# Fitting a nanobody to a plant ACB domain

How does a binder grip a surface where charged side chains surround aromatic and aliphatic ones? Covering nonpolar atoms is generally favorable, but taking water away from a charge is costly unless a partner replaces it. A helical site on our target, an ACB domain-containing protein from land plants (Embryophyta), poses this problem for a nanobody.

Target sequence: MGLQEDFEDHAEKAKTLPENTSNESKLILYGLYKQATVGDVNTSRPGIFNQRDRAKWDAWKAVEGKSKEEAMSDYITKVKQLQEEAAAAGAS

Starting nanobody: QVQLQESGGGLEQPGGSLRLSCATSGVSFLIHTQGWYRQAPGKQRELVATFDHPILEDYADFVEGRFTISRDNAKNTVYLQMNGLRPEDTAVYYCHAVTSRRGSTEGYDYWGQGTQVTVSS

Modelled complex:
């Protein structure tokens, strides 16, 4: 199974994470996903009145410089970690 | 080809509730974003709520906690639960998705035909 296919499978698996998965974790996944599919952040930081958009931008900026392949690998790892945490909590 | 079909719109009283559905059909695709936009007469189409890349829930400020986006992955359906409806929520609500075929970097932008929500006092 190639890295691209594995990444795509875990993007689908991420949809089954519990609704109580923290916003911090969802933002980490968002940033890695954007890096894996788009590359480095290519927009200016949103203004202070757009706090939700700023949080998304900051999550993407935090992974700037990772290769597409590194971001995919990190995404897969993070999804697996969250799945293990959910299973350990009995929330499944 | 990806197709989006909205349902669940209608006429409600202020304070009422509606649940919109967006069923997705098509072959072998990866959905990067999917969610809801709305357009009132004479206004520009505006974001309401999305699942963004692909699990981050993102709501427009005007939602103010009244709407909840959710999904049923087995049915390839995304929902918008609309509570506390106000007359200003009157609009056509459109399902929207940004997708790519698996194994491809080529992305596509899809819209449903829309479902009317009318809130009258």

All structures and binding outcomes here are computed predictions, and none comes from an experiment. Residues are numbered sequentially along each chain, without an antibody numbering scheme. Each candidate is made from the incumbent, the best design so far, and its mutations carry forward only if it takes that place.

## 1. Leu30Phe

In the binder's first recognition loop, CDR1, Leu30 only grazes target Glu8, Ala11, Glu12 and Tyr33. What does the larger ring of Leu30Phe do?

Predicted binding is reduced. Phenylalanine packs against all of those residues, but binder Asn73 loses its packing on target Lys15. Making room for the ring may disturb the fit elsewhere.

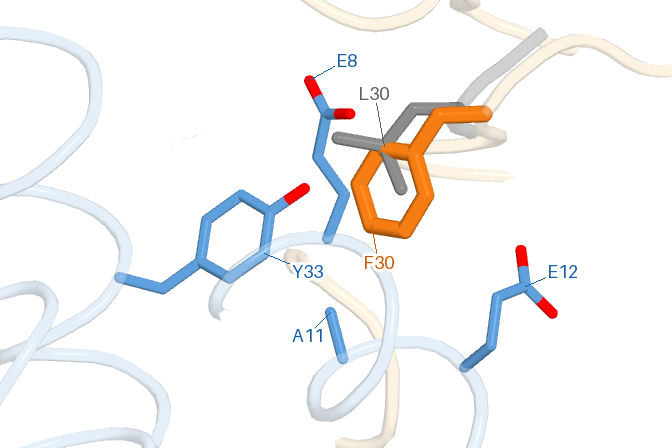
Leu30Phe is shown with the old side chain gray, the new one orange, and target Glu8, Ala11, Glu12 and Tyr33 blue. Here and below, any dashes link polar atoms that lie close in one sampled model; the discussion ignores those that don't recur across predictions.

## 2. Pro54Gly

Pro54 in CDR2 rests against target Tyr33. What happens when Pro54Gly removes its ring?

Predicted binding is improved, and this candidate becomes the incumbent. Glycine hardly reaches Tyr33, so the contacts do not explain the gain. A freer backbone may let the loop settle more comfortably.

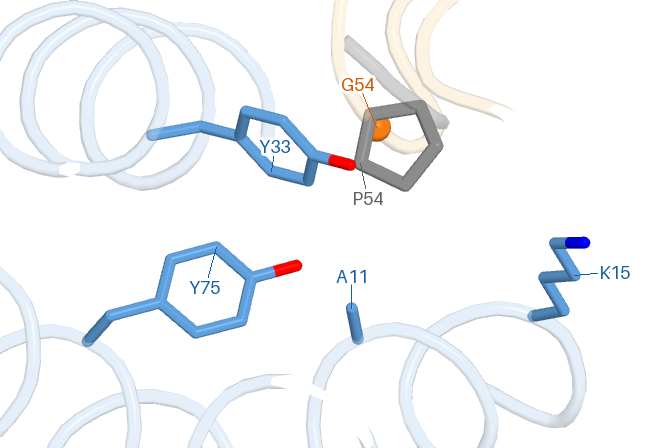
Pro54Gly is shown with target Ala11, Lys15, Tyr33 and Tyr75.

## 3. Asp58Trp and Arg102Lys

Asp58 in CDR2 forms salt bridges with target Arg52 and Lys56, though it lies near the target's like-charged Asp53. Arg102 in CDR3 pairs with target Glu8 and Asp9. How do Asp58Trp and Arg102Lys fare together?

The candidate scores far below the incumbent and has no reliable bound arrangement. Lysine keeps its position's positive charge, so losing the aspartate is the likelier cause, although neither mutation is tested alone.

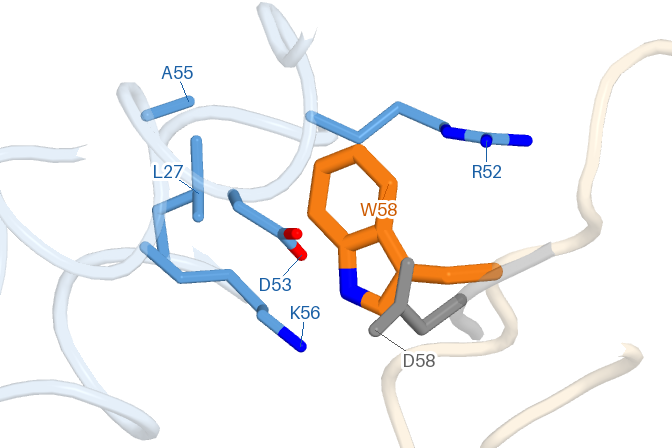
Asp58Trp is shown with target Leu27, Arg52, Asp53 and Lys56.

## 4. Asp52Glu, Leu56Phe and Tyr59Met

In CDR2, Asp52 touches target Tyr30 and pairs with target Lys56. Binder Leu56 lies among target Lys26, Leu27, Tyr30 and Lys56, while the backbone of binder Tyr59 hydrogen-bonds to target Arg52. What follows from Asp52Glu, Leu56Phe and Tyr59Met?

Predicted binding is greatly reduced, and the nanobody cannot be placed with confidence. Every charge is preserved, which suggests a problem of shape, but the blame cannot be divided.

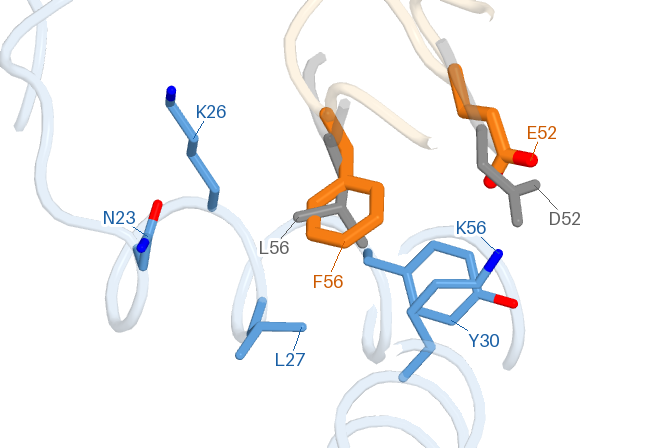
Leu56Phe and Asp52Glu are shown with target Lys26, Leu27, Tyr30 and Lys56.

## 5. His53Ala and Glu57Ile

His53 in CDR2 contacts target Tyr30, Tyr33 and Lys34, and binder Glu57 makes a salt bridge to target Lys26. Where do His53Ala and Glu57Ile leave the design?

It scores above the incumbent and replaces it. Ala53 still meets both tyrosines, and the Ile57 backbone hydrogen-bonds to target Arg52. Binder His32 gains packing on target Thr37, and framework Arg71 exchanges a like-charge approach to target Lys15 for a hydrogen bond to its backbone.

Binder Ile55 and Leu56 give up some packing, so the interface appears to reseat, with a net benefit that could come from either mutation.

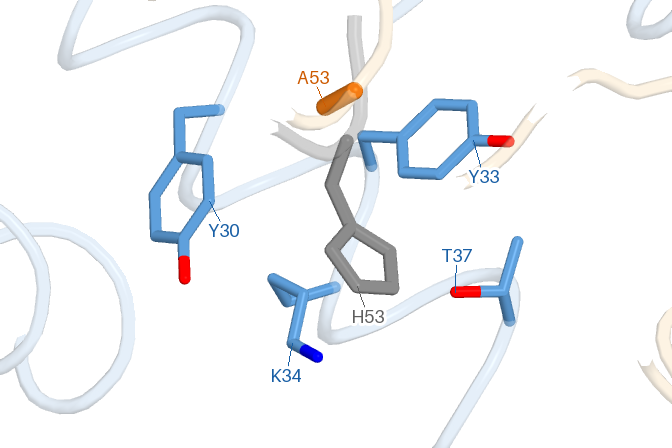
His53Ala is shown with target Tyr30, Tyr33, Lys34 and Thr37.

## 6. Leu30Phe

Binder Leu30 now packs against target Phe7 and Glu8. How does Leu30Phe behave in this setting?

It is predicted to be strongly deleterious. The ring meets target Glu8, Ala11 and Glu12 but misses Phe7. Binder His32 loses packing on target Tyr33 and Thr37, binder Asp52 leaves target Tyr30, and binder Arg71 again nears the charge of target Lys15. The extra bulk probably levers other residues out of position.

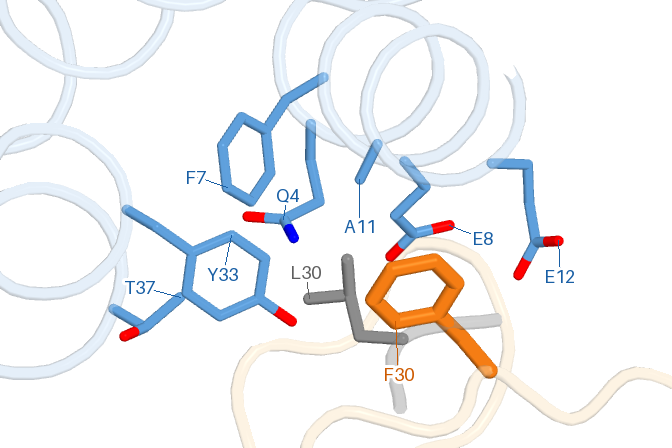
Leu30Phe is shown with target Phe7, Glu8, Ala11, Glu12, Tyr33 and Thr37.

## 7. Leu30Phe, Val98Ile and Gly107Ala

Val98 and Gly107 in CDR3 have no persistent contact with the target, whereas binder Leu30 leans on target Phe7 and Glu8. What if Val98Ile and Gly107Ala accompany Leu30Phe?

Predicted binding is reduced. Phe30 brings the same contact changes as in candidate 6, and neither new CDR3 residue engages the target. The setback is smaller, so those mutations may compensate indirectly, though the contacts do not show how.

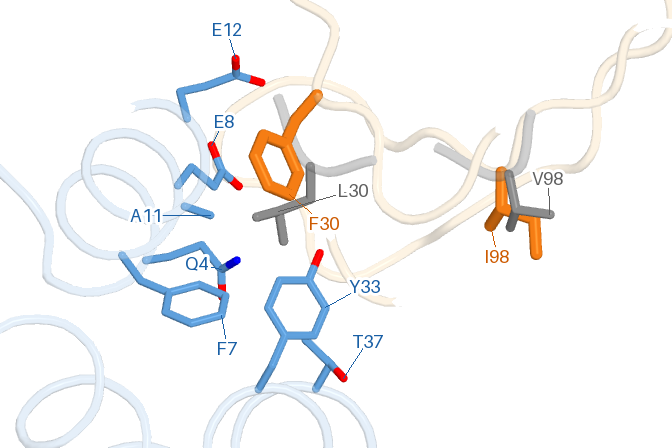
Leu30Phe and Val98Ile are shown with target Phe7, Glu8, Ala11, Glu12 and Tyr33.

## 8. Phe29Leu, Ile57Ser and Gly103Leu

Phe29 in CDR1 lies against target Glu8. The backbones of binder Ile57 and Gly103 hydrogen-bond to target Arg52 and Glu8, respectively. What comes of Phe29Leu, Ile57Ser and Gly103Leu?

This candidate scores far below the incumbent. Both backbone bonds survive, and Leu103 adds packing on target Gln4 and Glu5. However, Leu29 has no lasting contact, and binder His32 and Asn73 lose packing on target Thr37 and Lys15, respectively. These losses may outweigh the additions, with no single mutation clearly responsible.

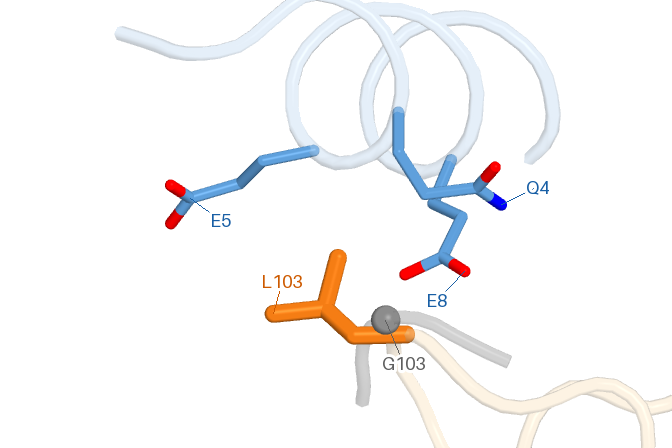
Gly103Leu is shown with target Gln4, Glu5 and Glu8.

## 9. Ile31Trp, Thr33Asn and Ser104Arg

In CDR1, Ile31 brushes target Lys15 and Tyr33, while binder Thr33 makes no consistent contact. Ser104 in CDR3 skims target Gln4 and Glu8. What is the effect of Ile31Trp, Thr33Asn and Ser104Arg?

Together they are predicted to be beneficial, and all three carry forward. Trp31 packs against target Lys15, the Arg104 backbone hydrogen-bonds to target Gln4, and Asn33 stays unengaged. A broad ring suits lysine's long chain, and arginine may suit the acidic neighborhood of Gln4, but neither contribution is isolated.

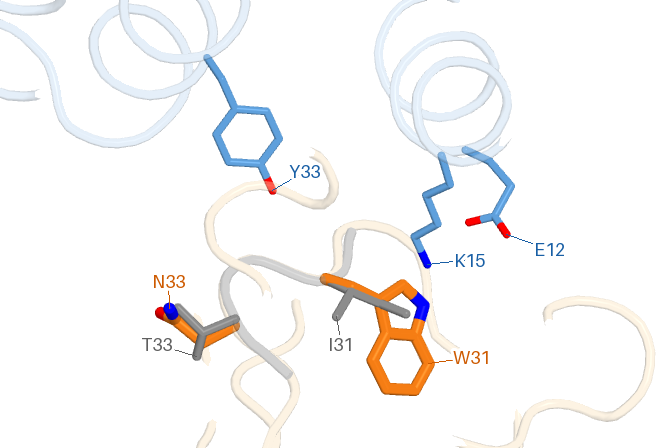
Ile31Trp and Thr33Asn are shown with target Glu12, Lys15 and Tyr33.

## 10. Ala53Tyr

Binder Ala53 sits against target Tyr30 and Tyr33. What happens when Ala53Tyr places another ring beside them?

Predicted binding is sharply reduced. Tyr53 keeps those contacts and adds packing and a hydrogen bond with target Lys34. Yet binder Asp52 comes off target Tyr30, and binder Arg71 loses its bond to the backbone of target Lys15. The large side chain seems to gain its contacts at the expense of the wider fit.

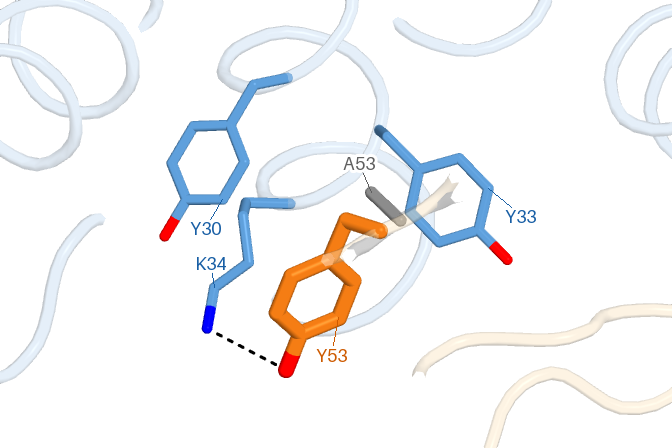
Ala53Tyr is shown with target Tyr30, Tyr33 and Lys34.

## 11. Gly54Pro

Binder Gly54 now makes only glancing contact with target Lys15. With its neighbors changed, how does the reversal Gly54Pro fare?

It scores below the incumbent. Proline packs against target Lys15 and Tyr33, but binder Asp52 and Arg71 lose the same contacts as in candidate 10. Glycine is thus favored over proline in both settings, plausibly because of the backbone shapes it allows.

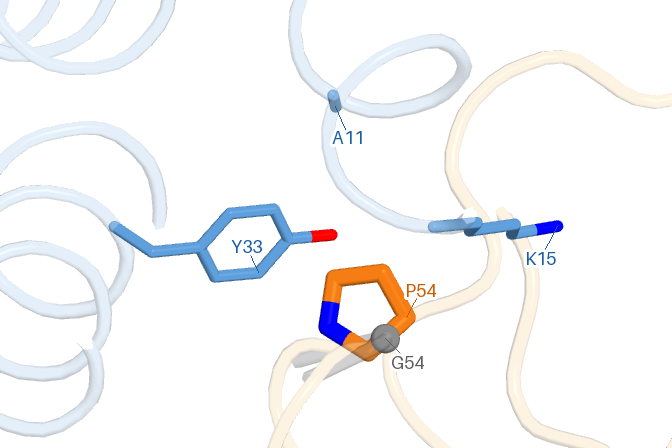
Gly54Pro is shown with target Ala11, Lys15 and Tyr33.

## 12. Phe29Ile and Ala53Tyr

Binder Phe29 touches target Glu8, and binder Ala53 touches target Tyr30 and Tyr33. What does pairing Phe29Ile with Ala53Tyr produce?

The pair is predicted to be strongly deleterious. Ile29 retains the Glu8 contact, and Tyr53 extends to target Lys34 without a hydrogen bond. Binder Trp31 parts from target Lys15, as does binder Asp52 from target Tyr30. Given candidate 10, the tyrosine could account for the drop by itself.

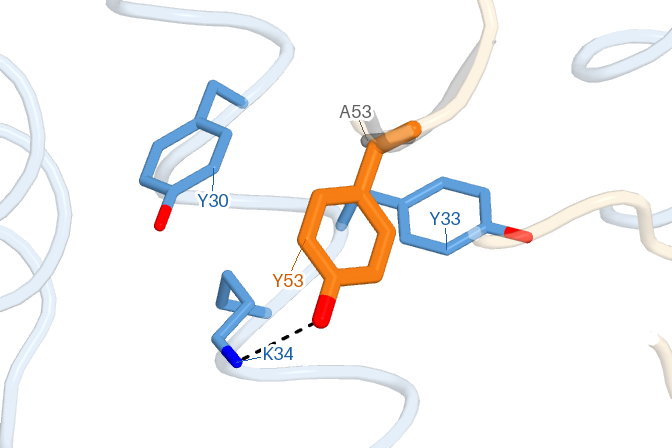
Ala53Tyr is shown beside target Tyr30, Tyr33 and Lys34.

## 13. Leu30Ile and Trp31Ile

Binder Leu30 contacts target Phe7 and Glu8, and its neighbor Trp31 lies on target Lys15. How does CDR1 respond to Leu30Ile and Trp31Ile?

Predicted binding is reduced. Ile30 keeps only Glu8, and Ile31 merely grazes target Tyr33. Binder Phe29, His32 and Arg104 also lose contacts, although binder Arg102 gains packing on target Glu8. Side chains that branch near the backbone may fit this stretch less well, but the two effects cannot be separated.

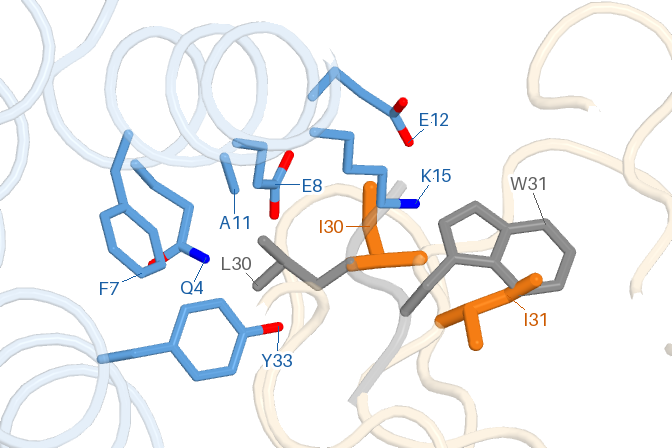
Leu30Ile and Trp31Ile are shown with target Phe7, Glu8, Lys15 and Tyr33.

## 14. Phe29Trp, Leu30Phe and Leu56Asn

Binder Phe29 and Leu30 share target Glu8, with Leu30 also reaching target Phe7. Binder Leu56 nestles against target Lys26, Tyr30 and Lys56. What do Phe29Trp, Leu30Phe and Leu56Asn do?

The candidate scores far below the incumbent. Trp29 finds no stable contact, Phe30 meets target Glu8, Ala11 and Tyr33, and Asn56 keeps only target Tyr30. Binder Trp31 and His32 lose packing too. Phe30 is already suspect, and polar asparagine probably covers the lysines' hydrocarbon stems poorly.

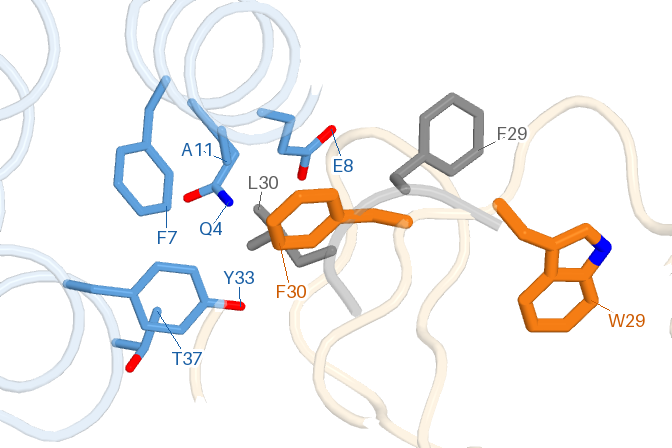
Leu30Phe and Phe29Trp are shown with target Phe7, Glu8, Ala11 and Tyr33.

## 15. Asp52Glu and Arg102Leu

Binder Asp52 rests on target Tyr30 and bridges to target Lys56, while binder Arg102 now scarcely reaches target Glu5 and Glu8. What results from Asp52Glu with Arg102Leu?

Predicted binding is greatly reduced, and no trustworthy pose emerges. Candidate 4 shares both Asp52Glu and this outcome, suggesting that the acid's length matters. Still, removing a positive charge near the target's glutamates could also contribute.

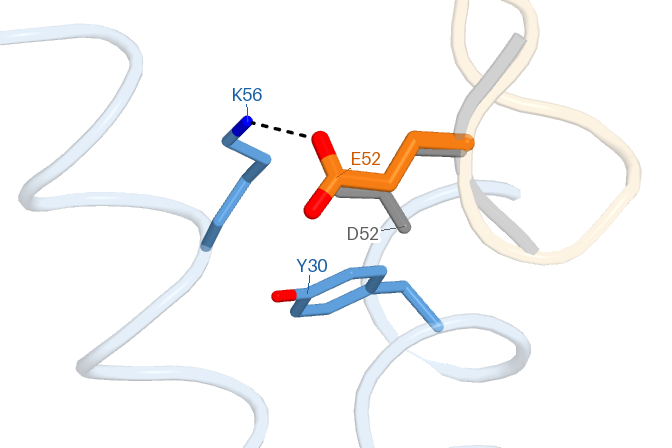
Asp52Glu is shown with target Tyr30 and Lys56.

## 16. Trp31Tyr

Binder Trp31 packs against target Lys15. What happens when Trp31Tyr substitutes a smaller aromatic ring?

Predicted binding is essentially unchanged, and the incumbent keeps tryptophan. Tyr31 only lightly touches target Lys15 and Tyr33. Close packing on that lysine therefore seems dispensable, a caution against crediting it for the gain in candidate 9.

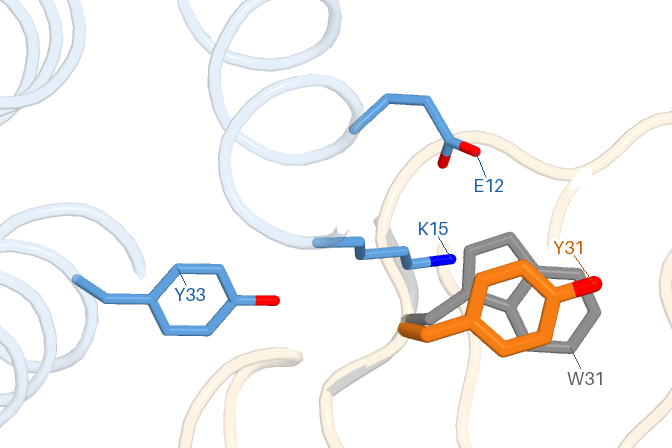
Trp31Tyr is shown with target Glu12, Lys15 and Tyr33.

## 17. Leu30Gly, Gly54Ala and Asp58Asn

Binder Leu30 meets target Phe7 and Glu8, binder Gly54 skims target Lys15, and binder Asp58 pairs with target Arg52 and Lys56. How do Leu30Gly, Gly54Ala and Asp58Asn fare?

They are predicted to be strongly deleterious, leaving the bound position uncertain. Asparagine cannot form salt bridges, glycine has no side chain to pack, and alanine restricts the backbone more than glycine does. Any of these could matter, though the lost charge echoes candidate 3.

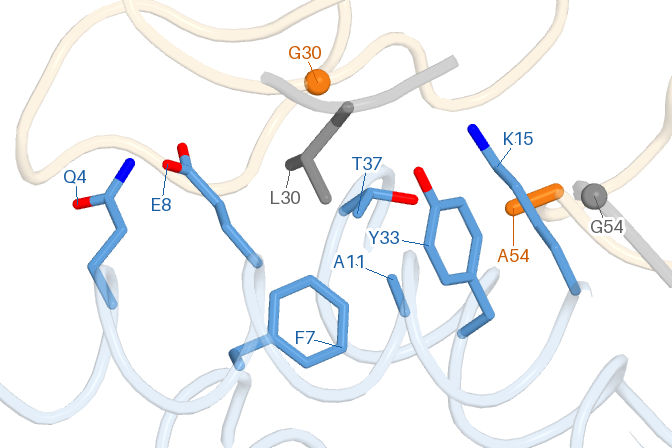
Leu30Gly and Gly54Ala are shown with target Phe7, Glu8, Lys15 and Tyr33.

## 18. Ala53Pro

Binder Ala53 tucks against target Tyr30 and Tyr33. What does another compact, nonpolar residue do here, through Ala53Pro?

The candidate scores far below the incumbent. Proline touches both tyrosines and binder Leu56 regains target Leu27, but binder Arg71 loses its bond to the backbone of target Lys15. These changes hardly explain so large a drop. Proline's constrained backbone may be the cause.

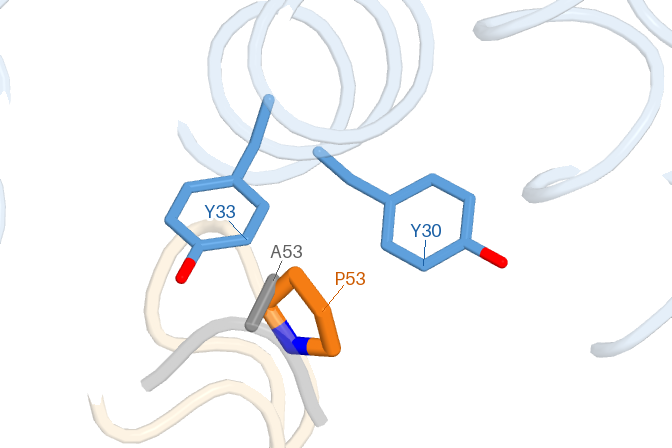
Ala53Pro is shown with target Tyr30 and Tyr33.

## What this target wants from a binder

Candidate 9 is the best design overall and scores far above the start, with a confidently predicted interface. It carries Ile31Trp, Thr33Asn, His53Ala, Pro54Gly, Glu57Ile and Ser104Arg.

Final nanobody: QVQLQESGGGLEQPGGSLRLSCATSGVSFLWHNQGWYRQAPGKQRELVATFDAGILIDYADFVEGRFTISRDNAKNTVYLQMNGLRPEDTAVYYCHAVTSRRGRTEGYDYWGQGTQVTVSS

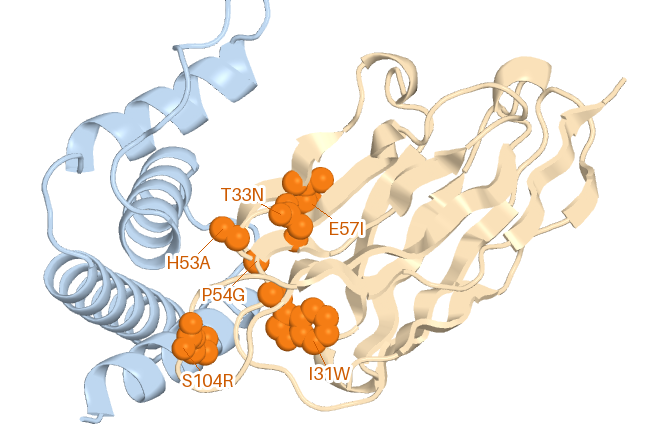
The final complex is shown with the target pale blue, the binder pale orange, and side chains that differ from the start as orange spheres.

The predictions favor a CDR2 that matches both charge and shape. Its short acids, Asp52 and Asp58, meet target Lys56, with Asp58 also pairing with target Arg52. Small Ala53 fits against target Tyr30 and Tyr33, followed by a flexible Gly54, while aliphatic Ile55 and Leu56 cover target Lys26 and Tyr30.

In CDR1, they favor Phe29 on target Glu8, Leu30 on target Phe7 and Glu8, tryptophan or tyrosine at position 31, and His32 against target Tyr33 and Thr37. Hydrogen bonds involving backbone atoms tie binder Ile57, Arg71, Gly103 and Arg104 to the target and complete the modelled interface.

The clearest things to avoid in the binder are phenylalanine at 30, tyrosine or proline at 53, and proline at 54. Replacing Phe29, Asp52, Leu56 or Asp58 also looks unfavorable, though that evidence comes only from combined mutations. Above all, the predictions favor side chains that leave their neighbors well seated over those that add local contacts while disturbing the rest.